The starting design was a 118-residue nanobody directed at the DNA replication protein gp18 from Enterobacteriaceae. All structures and effects on binding described here were computational predictions, not measurements.

Target sequence: MRNLTPRQKGTNPRARQTNPRSTVPAFDRERFKETWNCKAKRLGMPTIRSITTSTENGIKRLWSSYLKQCKELGKEPRDIDSILNGYIEHGYQPTQWALGGNPEGKVYGIDTALTQKKIDEILGAGS

Starting nanobody: QVQLVESGGGLVQAGGSLRLSCAASGSISSIVRMGWYRQAPGKERELVAAIIIISGTTYYADSVKGRFTISRDNAKNTVYLQMNSLKPEDTAVYYCAALVRDQPESYWGQGTQVTVSS

The predicted pose of the binder on its target:
């Protein structure tokens, strides 16, 4: 059933993107891709052309972890676009290992940034 | 396809200097990162220095900070590693690596030996 009505959070004017098979609120998918790709080009990480199933699952982990933190701290959740893009822009800081400081010279991308381990580290540090 | 050729290795006394060069050829417009790695016998290969092509941002291993400098000649598609104040523990095969846009794995050169005698 594709006709799930988009849920625009209070003051969020964007209603163009919906994810009817997700518990995650609709968010600006193009903006999210641009935010990652801008950082990726600056730091030499892989860019993305689309939000894959793996990345979708990472976004779900991030949003769920954020809501849990809000509940534990008695805080009202902010809009999802602010949280997702703020996590990429200001939260995630790739390690030297992730930027190719490993024996294989492999550079890790968005799915590493969205692992539960990284999410826990970043949300815990930002308290 | 990217091909990388290192040069400039050799034998040098401790405290001396060497300059390594890495010339890139092939599909070089897609290179987003170049770097130098080294591997001593019996040890894992380790990152020494890297440079992000578009921004010029550099990274260094803690063991070489202040002694090694990575630089790039945009006109020649060549990356250099200036190695000063060399120590015996810098003895290794040095490899040039290049990362191509949208790929997680690097291309590698054949390596050049650096030997630092005490």
């Amino acid at each position: 059933m594709r006709n799930l009505t988009p849920r625009q959070k209070g003051t969020n004017p964007r209603a163009r993107q919906t994810n009817p098979r997700s518990t995650v609120p609709a968010f600006d998918r193009e903006r999210f891709k641009e935010t990652w790709n801008c950082k990726a080009k600056r730091l030499g990480m892989p860019t993305i052309r689309s939000i894959t199933t793996s990345t979708e699952n990472g976004i779900k982990r991030l949003w769920s972890s954020y809501l849990k933190q809000c509940k534990e701290l008695g805080k009202e959740p902010r809009d999802i676009d602010s949280i997702l893009n703020g996590y990429i822009e200001h939260g995630y800081q790739p390690t030297q290992w992730a930027l190719g400081g490993n024996p294989e010279g492999k550079v890790y991308g968005i799915d590493t940034a969205l692992t539960q381990k990284k999410i826990d580290e970043i949300l815990g540090a930002g308290s | 396809q990217v091909q990388l050729v290192e040069s400039g290795g050799g034998l040098v006394q401790a405290g001396g200097s060497l300059r390594l060069s890495c010339a890139a050829s092939g599909s070089i417009s897609s290179i987003v990162r170049m770097g130098w790695y080294r591997q001593a016998p019996g040890k894992e290969r380790e990152l020494v220095a890297a440079i992000i092509i578009i921004s010029g941002t550099t990274y260094y291993a803690d063991s070489v900070k202040g002694r090694f400098t990575i630089s790039r000649d945009n006109a020649k598609n060549t990356v250099y590693l200036q190695m000063n104040s060399l120590k015996p523990e810098d003895t290794a095969v040095y490899y040039c690596a290049a990362l191509v846009r949208d790929q997680p794995e690097s291309y590698w050169g054949q390596g050049t030996q650096v030997t630092v005698s005490s």

Numbering runs sequentially along each chain rather than following an antibody scheme. The nanobody sat across two stretches of the target, Gly44 to Thr47 and Leu99 to Val107. Its framework residues Tyr37, Glu44, Arg45, Leu47 and Trp108 lay along the second stretch, where Arg33 of CDR1 hydrogen-bonded to the backbone of target Leu99. In CDR2, Ile52 rested on target Gly44. CDR3 followed target Gly105 to Val107, and its Asp102 hydrogen-bonded to target Thr47.

## Variant 1

With I52W, S55D, Y59W and P104W, predicted binding weakened sharply. No reliable pose emerged. Binder Ile52 had rested on target Gly44 and Pro104 against target Lys106, while Ser55 and Tyr59 only grazed the target. Three tryptophans may have been too bulky, but no single change could be blamed.

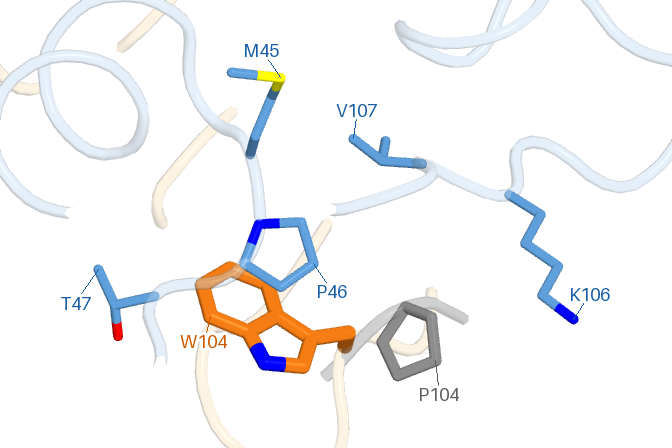
P104W laid onto the parent's pose near target Lys106 and Val107, with the old side chain gray, the new one orange and target residues blue. Here and below, any dashes link polar atoms that lie close in one sampled model; a bond that most other predictions lack is treated as absent in the text.

## Variant 2

The short version for R33P, I52F, Y59E and D102N: likely much worse binding. The nanobody could not be placed with confidence. Proline cannot reproduce the hydrogen bond from binder Arg33 to the target backbone, one plausible cost among several.

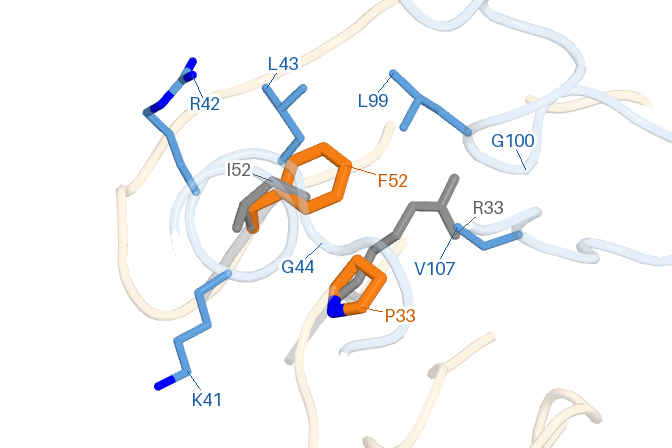
I52F and R33P laid onto the parent's pose near target Gly44, Leu99 and Val107.

## Variant 3

Y59E with D102V seemed to hurt predicted binding badly. Again there was no dependable pose. Valine lacks the polar group that binder Asp102 offered target Thr47, and glutamate put a charge near target Leu43. Either could have mattered.

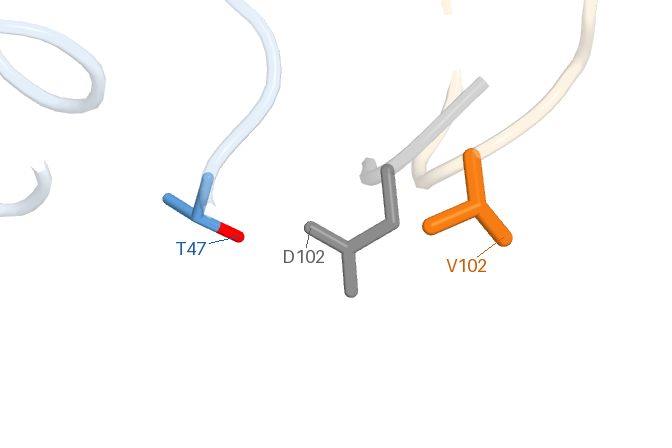
D102V laid onto the parent's pose beside target Thr47.

## Variant 4

The variant with R33K, I52Q, S55P and D102T was predicted to engage the target far less strongly than the parent sequence. Without a credible pose, the cause stayed open, though the binder's contacts with target Leu99, Gly44 and Thr47 were all put at risk together.

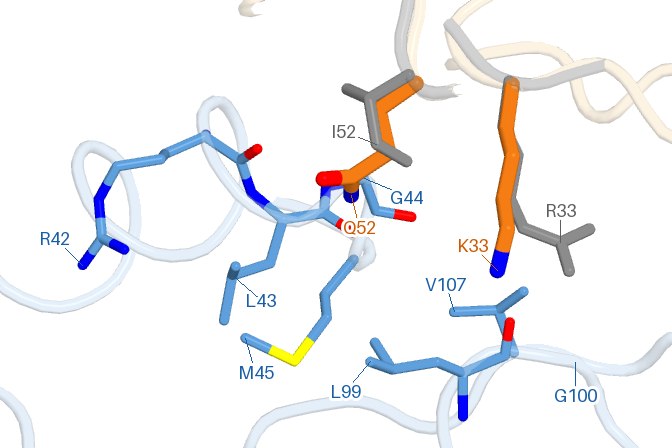
R33K and I52Q laid onto the parent's pose near target Gly44, Leu99 and Val107.

## Variant 5

I52V appeared beneficial to predicted binding. Isoleucine had touched target Gly44, whereas valine, one carbon smaller, met both Leu43 and Gly44. Binder Ser55 now leaned on target Arg42, and Thr57 hydrogen-bonded to that residue's backbone. The smaller side chain probably let CDR2 settle closer to the end of the target helix. This variant became the parent sequence.

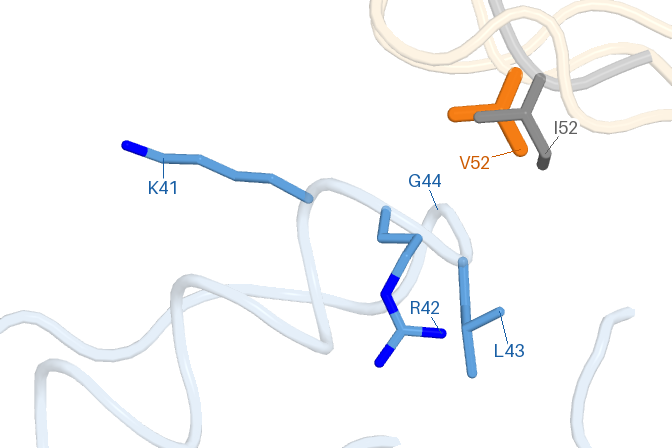
I52V beside target Arg42, Leu43 and Gly44.

## Variant 6

With T57I and P104S, predicted binding improved. Binder position 57 traded its hydrogen bond to target Arg42 for packing against that residue, whose long side chain offers nonpolar surface. Binder Pro104 had no steady contact in the parent sequence, but serine lay against target Lys106 and bonded to the Val107 backbone through both its main chain and its hydroxyl. The credit could not be divided, and both changes were carried forward.

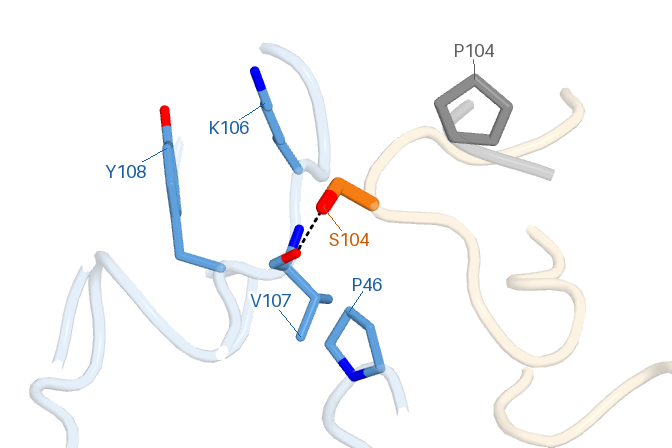
P104S beside target Lys106 and Val107.

## Variant 7

The short version for R33K, L99V, D102F and S104R: likely much worse binding. Binder Lys33 kept the bond to target Leu99 but lost Val107, which binder Val99 still touched. Phe102 spread over target Thr47 to Arg49 without aspartate's hydrogen bond, Arg104 gave up serine's hydroxyl bond, and binder Ile57 left target Arg42. The new packing apparently did not repay these losses.

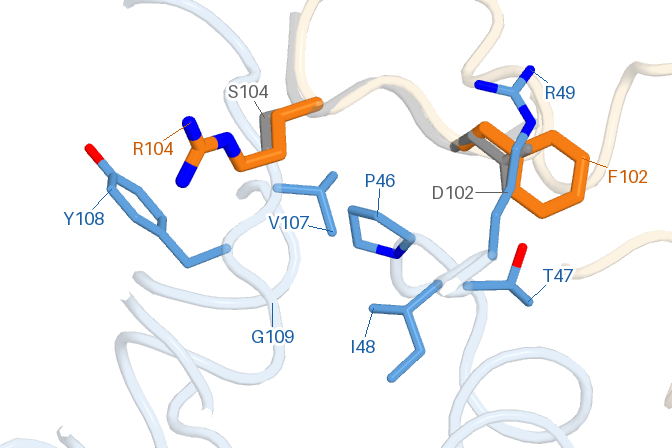
S104R and D102F near target Thr47, Arg49 and Val107.

## Variant 8

D102E with S106G seemed to hurt predicted binding. The longer Glu102 formed a salt bridge with target Arg49 in place of the hydrogen bond to Thr47. However, binder position 106 lost its bond to target Gly105, and Trp108 slipped off target Glu104. Glycine may have loosened CDR3 enough to outweigh the charge pair.

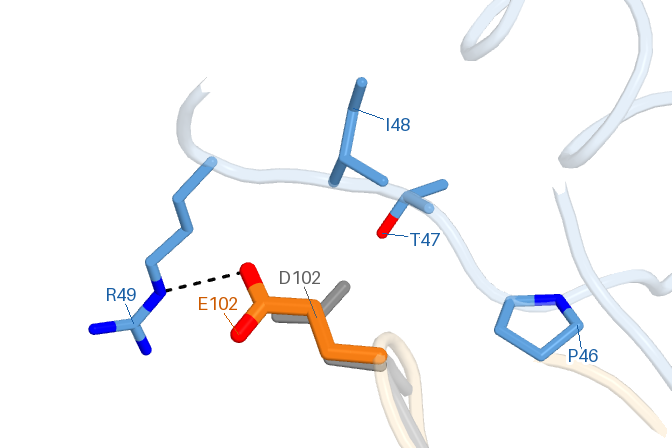
D102E beside target Thr47 and Arg49.

## Variant 9

The variant with R33M, I57T, R101S and D102N was predicted to engage the target far less strongly than the parent sequence. It found no convincing pose. Methionine could not supply binder Arg33's hydrogen bond, but the other changes, near target Arg42 and Thr47, may also have contributed.

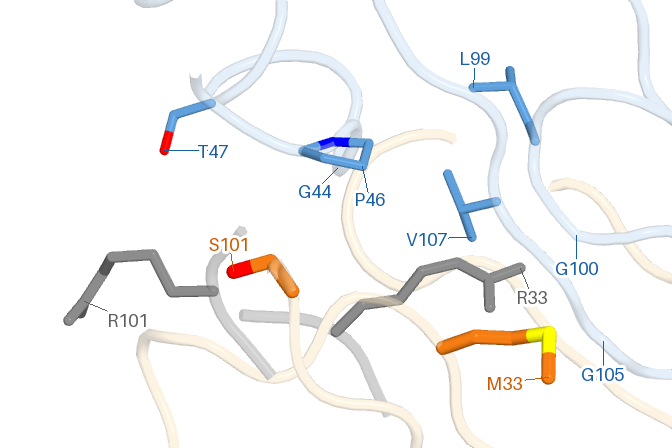
R33M and R101S near target Thr47, Leu99 and Val107.

## Variant 10

V52M with Y59D appeared highly detrimental to predicted binding. Methionine kept valine's contacts. In the parent sequence, binder Tyr59 hydrogen-bonded to the backbone of target Leu43 and lay against target Leu99, while aspartate bonded only to Gln96. Binder Ser55 also lost target Arg42, and Arg33 lost target Val107, suggesting a wider disturbance.

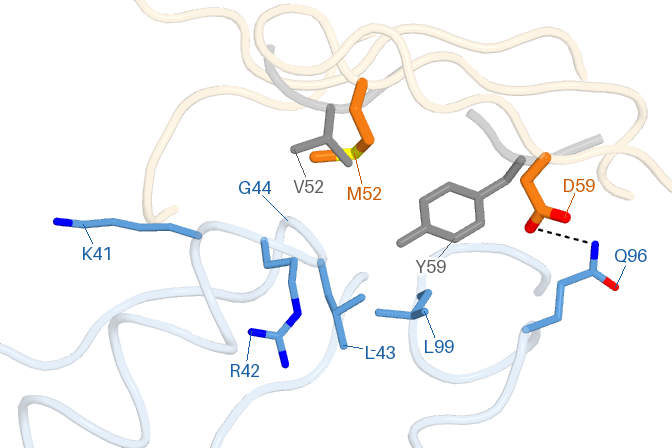
V52M and Y59D near target Leu43, Gly44, Gln96 and Leu99.

## Variant 11

With Y59N alone, predicted binding weakened sharply. Like aspartate, asparagine bonded to target Gln96 and gave up Leu43 and Leu99. Since it is neutral, charge was not needed to explain the loss. Tyrosine's ring and reach probably mattered because they bridged the two target stretches.

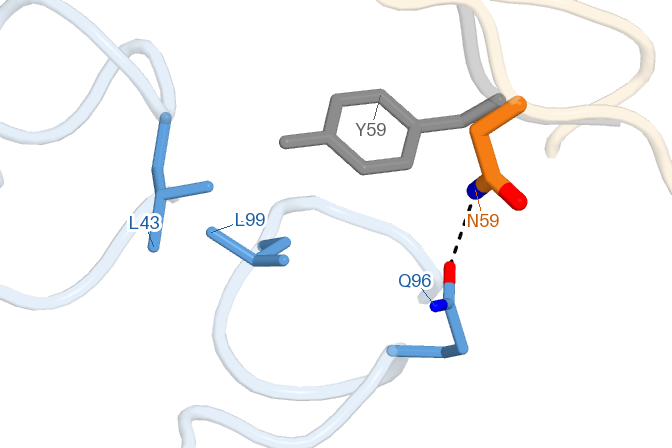
Y59N among target Leu43, Gln96 and Leu99.

## Variant 12

The short version for V52Y: likely much worse binding. No trustworthy pose remained. A rigid ring probably fitted poorly where valine had nestled against target Leu43 and Gly44.

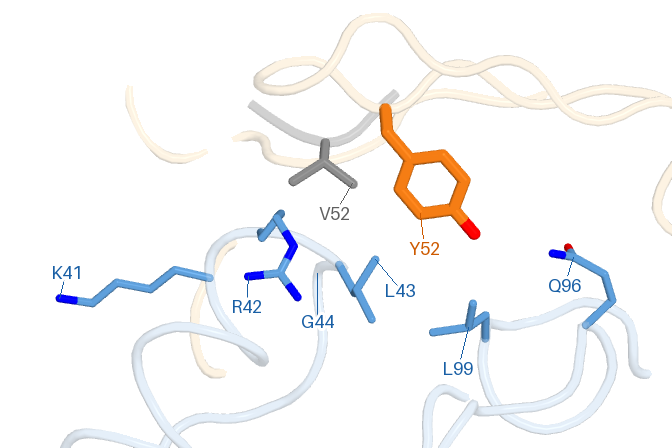
V52Y near target Leu43 and Gly44.

## Variant 13

V52W with L99N seemed to hurt predicted binding. Tryptophan left target Gly44, bonding to the Leu43 backbone and touching target Leu99. Binder Asn99 stayed against target Val107 and added a bond to the Gly105 backbone. Despite other new contacts, binder Ser55 lost target Arg42 and Arg33 lost target Val107. A large ring could thus be accommodated here, but apparently by rearranging the interface.

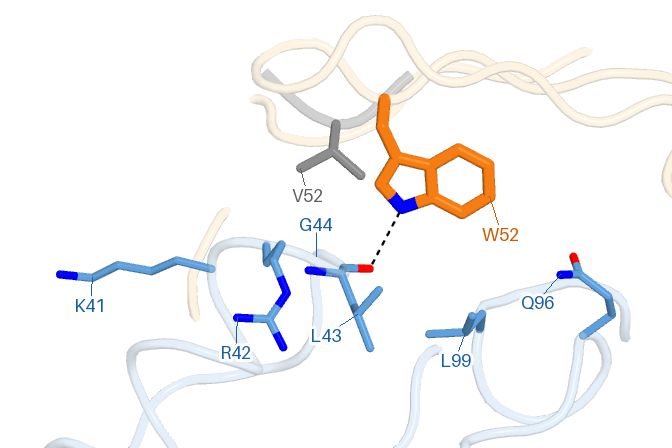
V52W near target Leu43, Gly44 and Leu99.

## Variant 14

The variant with V52E and S104N was predicted to engage the target far less strongly than the parent sequence. Its placement was uncertain. Glutamate brought a charge to valine's nonpolar contact, and asparagine replaced the hydroxyl that bonded to target Val107. Their effects could not be separated.

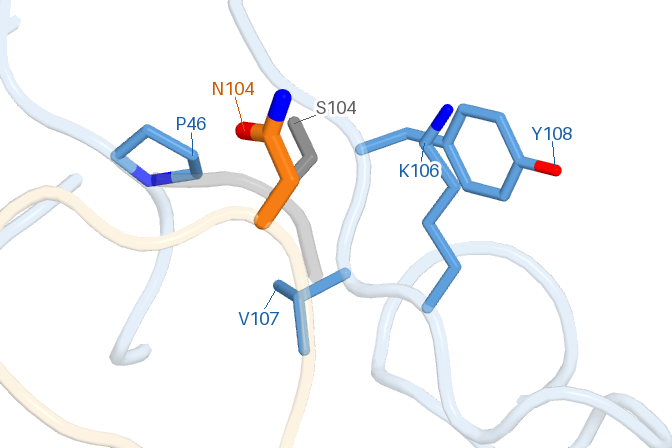
S104N near target Lys106 and Val107.

## Variant 15

S104T with E105Y appeared detrimental to predicted binding. Threonine kept the main-chain pairing with target Val107 but lost the side-chain hydrogen bond, perhaps because its methyl group reoriented the hydroxyl. Binder Glu105 had only brushed target Lys106, and tyrosine found no steady partner. A new contact between binder Ile54 and target Lys41 evidently did not compensate.

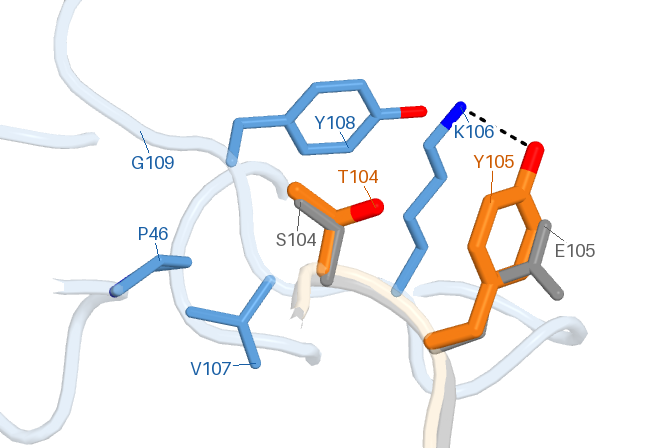
S104T and E105Y near target Lys106 and Val107.

## Variant 16

With V32N, I54E, E105Y and S106P, predicted binding improved greatly. Binder positions 32 and 54 had lacked steady contacts. Asn32 now grazed the target helix, and Glu54 lay against the oppositely charged target Lys41. Tyr105 settled on target Glu104 and Lys106, while Pro106 rested on target Gly105 in place of serine's hydrogen bond.

Binder Arg101 gained backbone hydrogen bonds with target Thr47, although Asp102 lost its bond there and Trp108 left target Glu104. Proline may have stiffened CDR3 and positioned the tyrosine, which had found no partner in variant 15, but no change was isolated. All four entered the parent sequence.

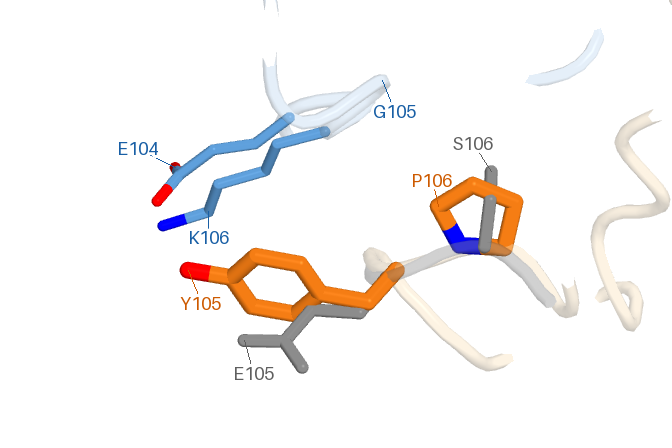
E105Y and S106P along target Glu104, Gly105 and Lys106.

## Variant 17

The short version for S55K and I57F: likely worse binding. Both new residues still touched target Arg42, but lysine lost serine's bond to its backbone and brought a like charge close. Binder Arg33 also lost target Val107, and Arg101 lost some of its bonding to target Thr47.

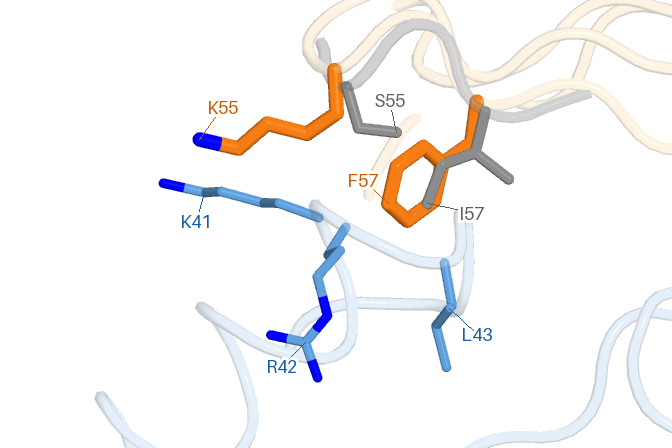
S55K and I57F beside target Arg42.

## Variant 18

S55R with L99R seemed to hurt predicted binding badly. No confident placement was found. One arginine faced target Lys41 and Arg42, and the other replaced the binder leucine that had lain against target Val107. Charge repulsion and poor nonpolar packing were both plausible causes.

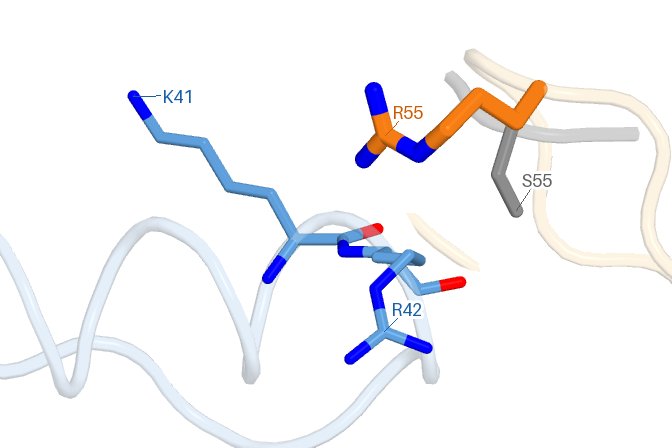
S55R laid onto the parent's pose near target Lys41 and Arg42.

## What the predictions favored

The best design was variant 16, carrying V32N, I52V, I54E, T57I, P104S, E105Y and S106P. It had a confidently modelled interface and was predicted to bind far better than the start.

Final nanobody: QVQLVESGGGLVQAGGSLRLSCAASGSISSINRMGWYRQAPGKERELVAAIVIESGITYYADSVKGRFTISRDNAKNTVYLQMNSLKPEDTAVYYCAALVRDQSYPYWGQGTQVTVSS

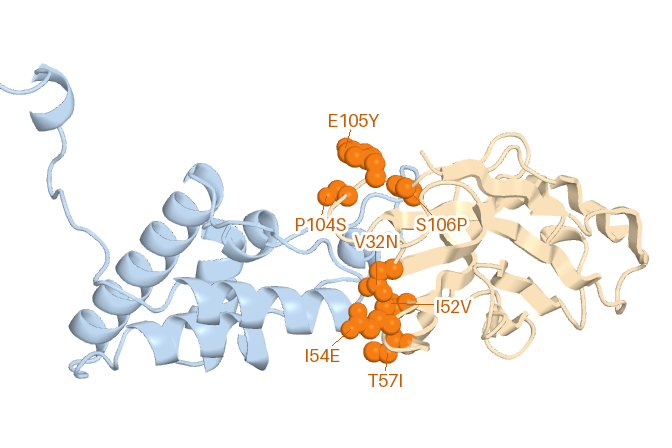
The final complex, with the target pale blue, the binder pale orange and side chains that differ from the start as orange spheres.

The predictions favored a binder that followed the target's exposed backbone closely. At target Lys41 to Gly44, this meant a compact nonpolar valine at binder position 52 and a tyrosine at 59 reaching both target Leu43 and Leu99, the two choices supported by single changes. Alongside them sat an acidic Glu54, a small hydrogen-bonding Ser55 and a nonpolar Ile57.

Along target Leu99 to Val107, the favored design kept its framework residues, Arg33 as a hydrogen-bond donor and a nonpolar leucine at binder position 99. Its CDR3 used Ser104's small hydroxyl side chain, then the rings of Tyr105 and Pro106. The backbone of binder Arg101 held target Thr47, and Asp102 formed a salt bridge with target Arg49. Support for these choices came from combined changes or modelled contacts and was less certain.

The predictions argued against bulky or charged residues at binder position 52 and short polar ones at 59. More tentatively, they disfavored positive charge at 55, anything larger than serine at 104, glycine at 106 and the loss of Arg33.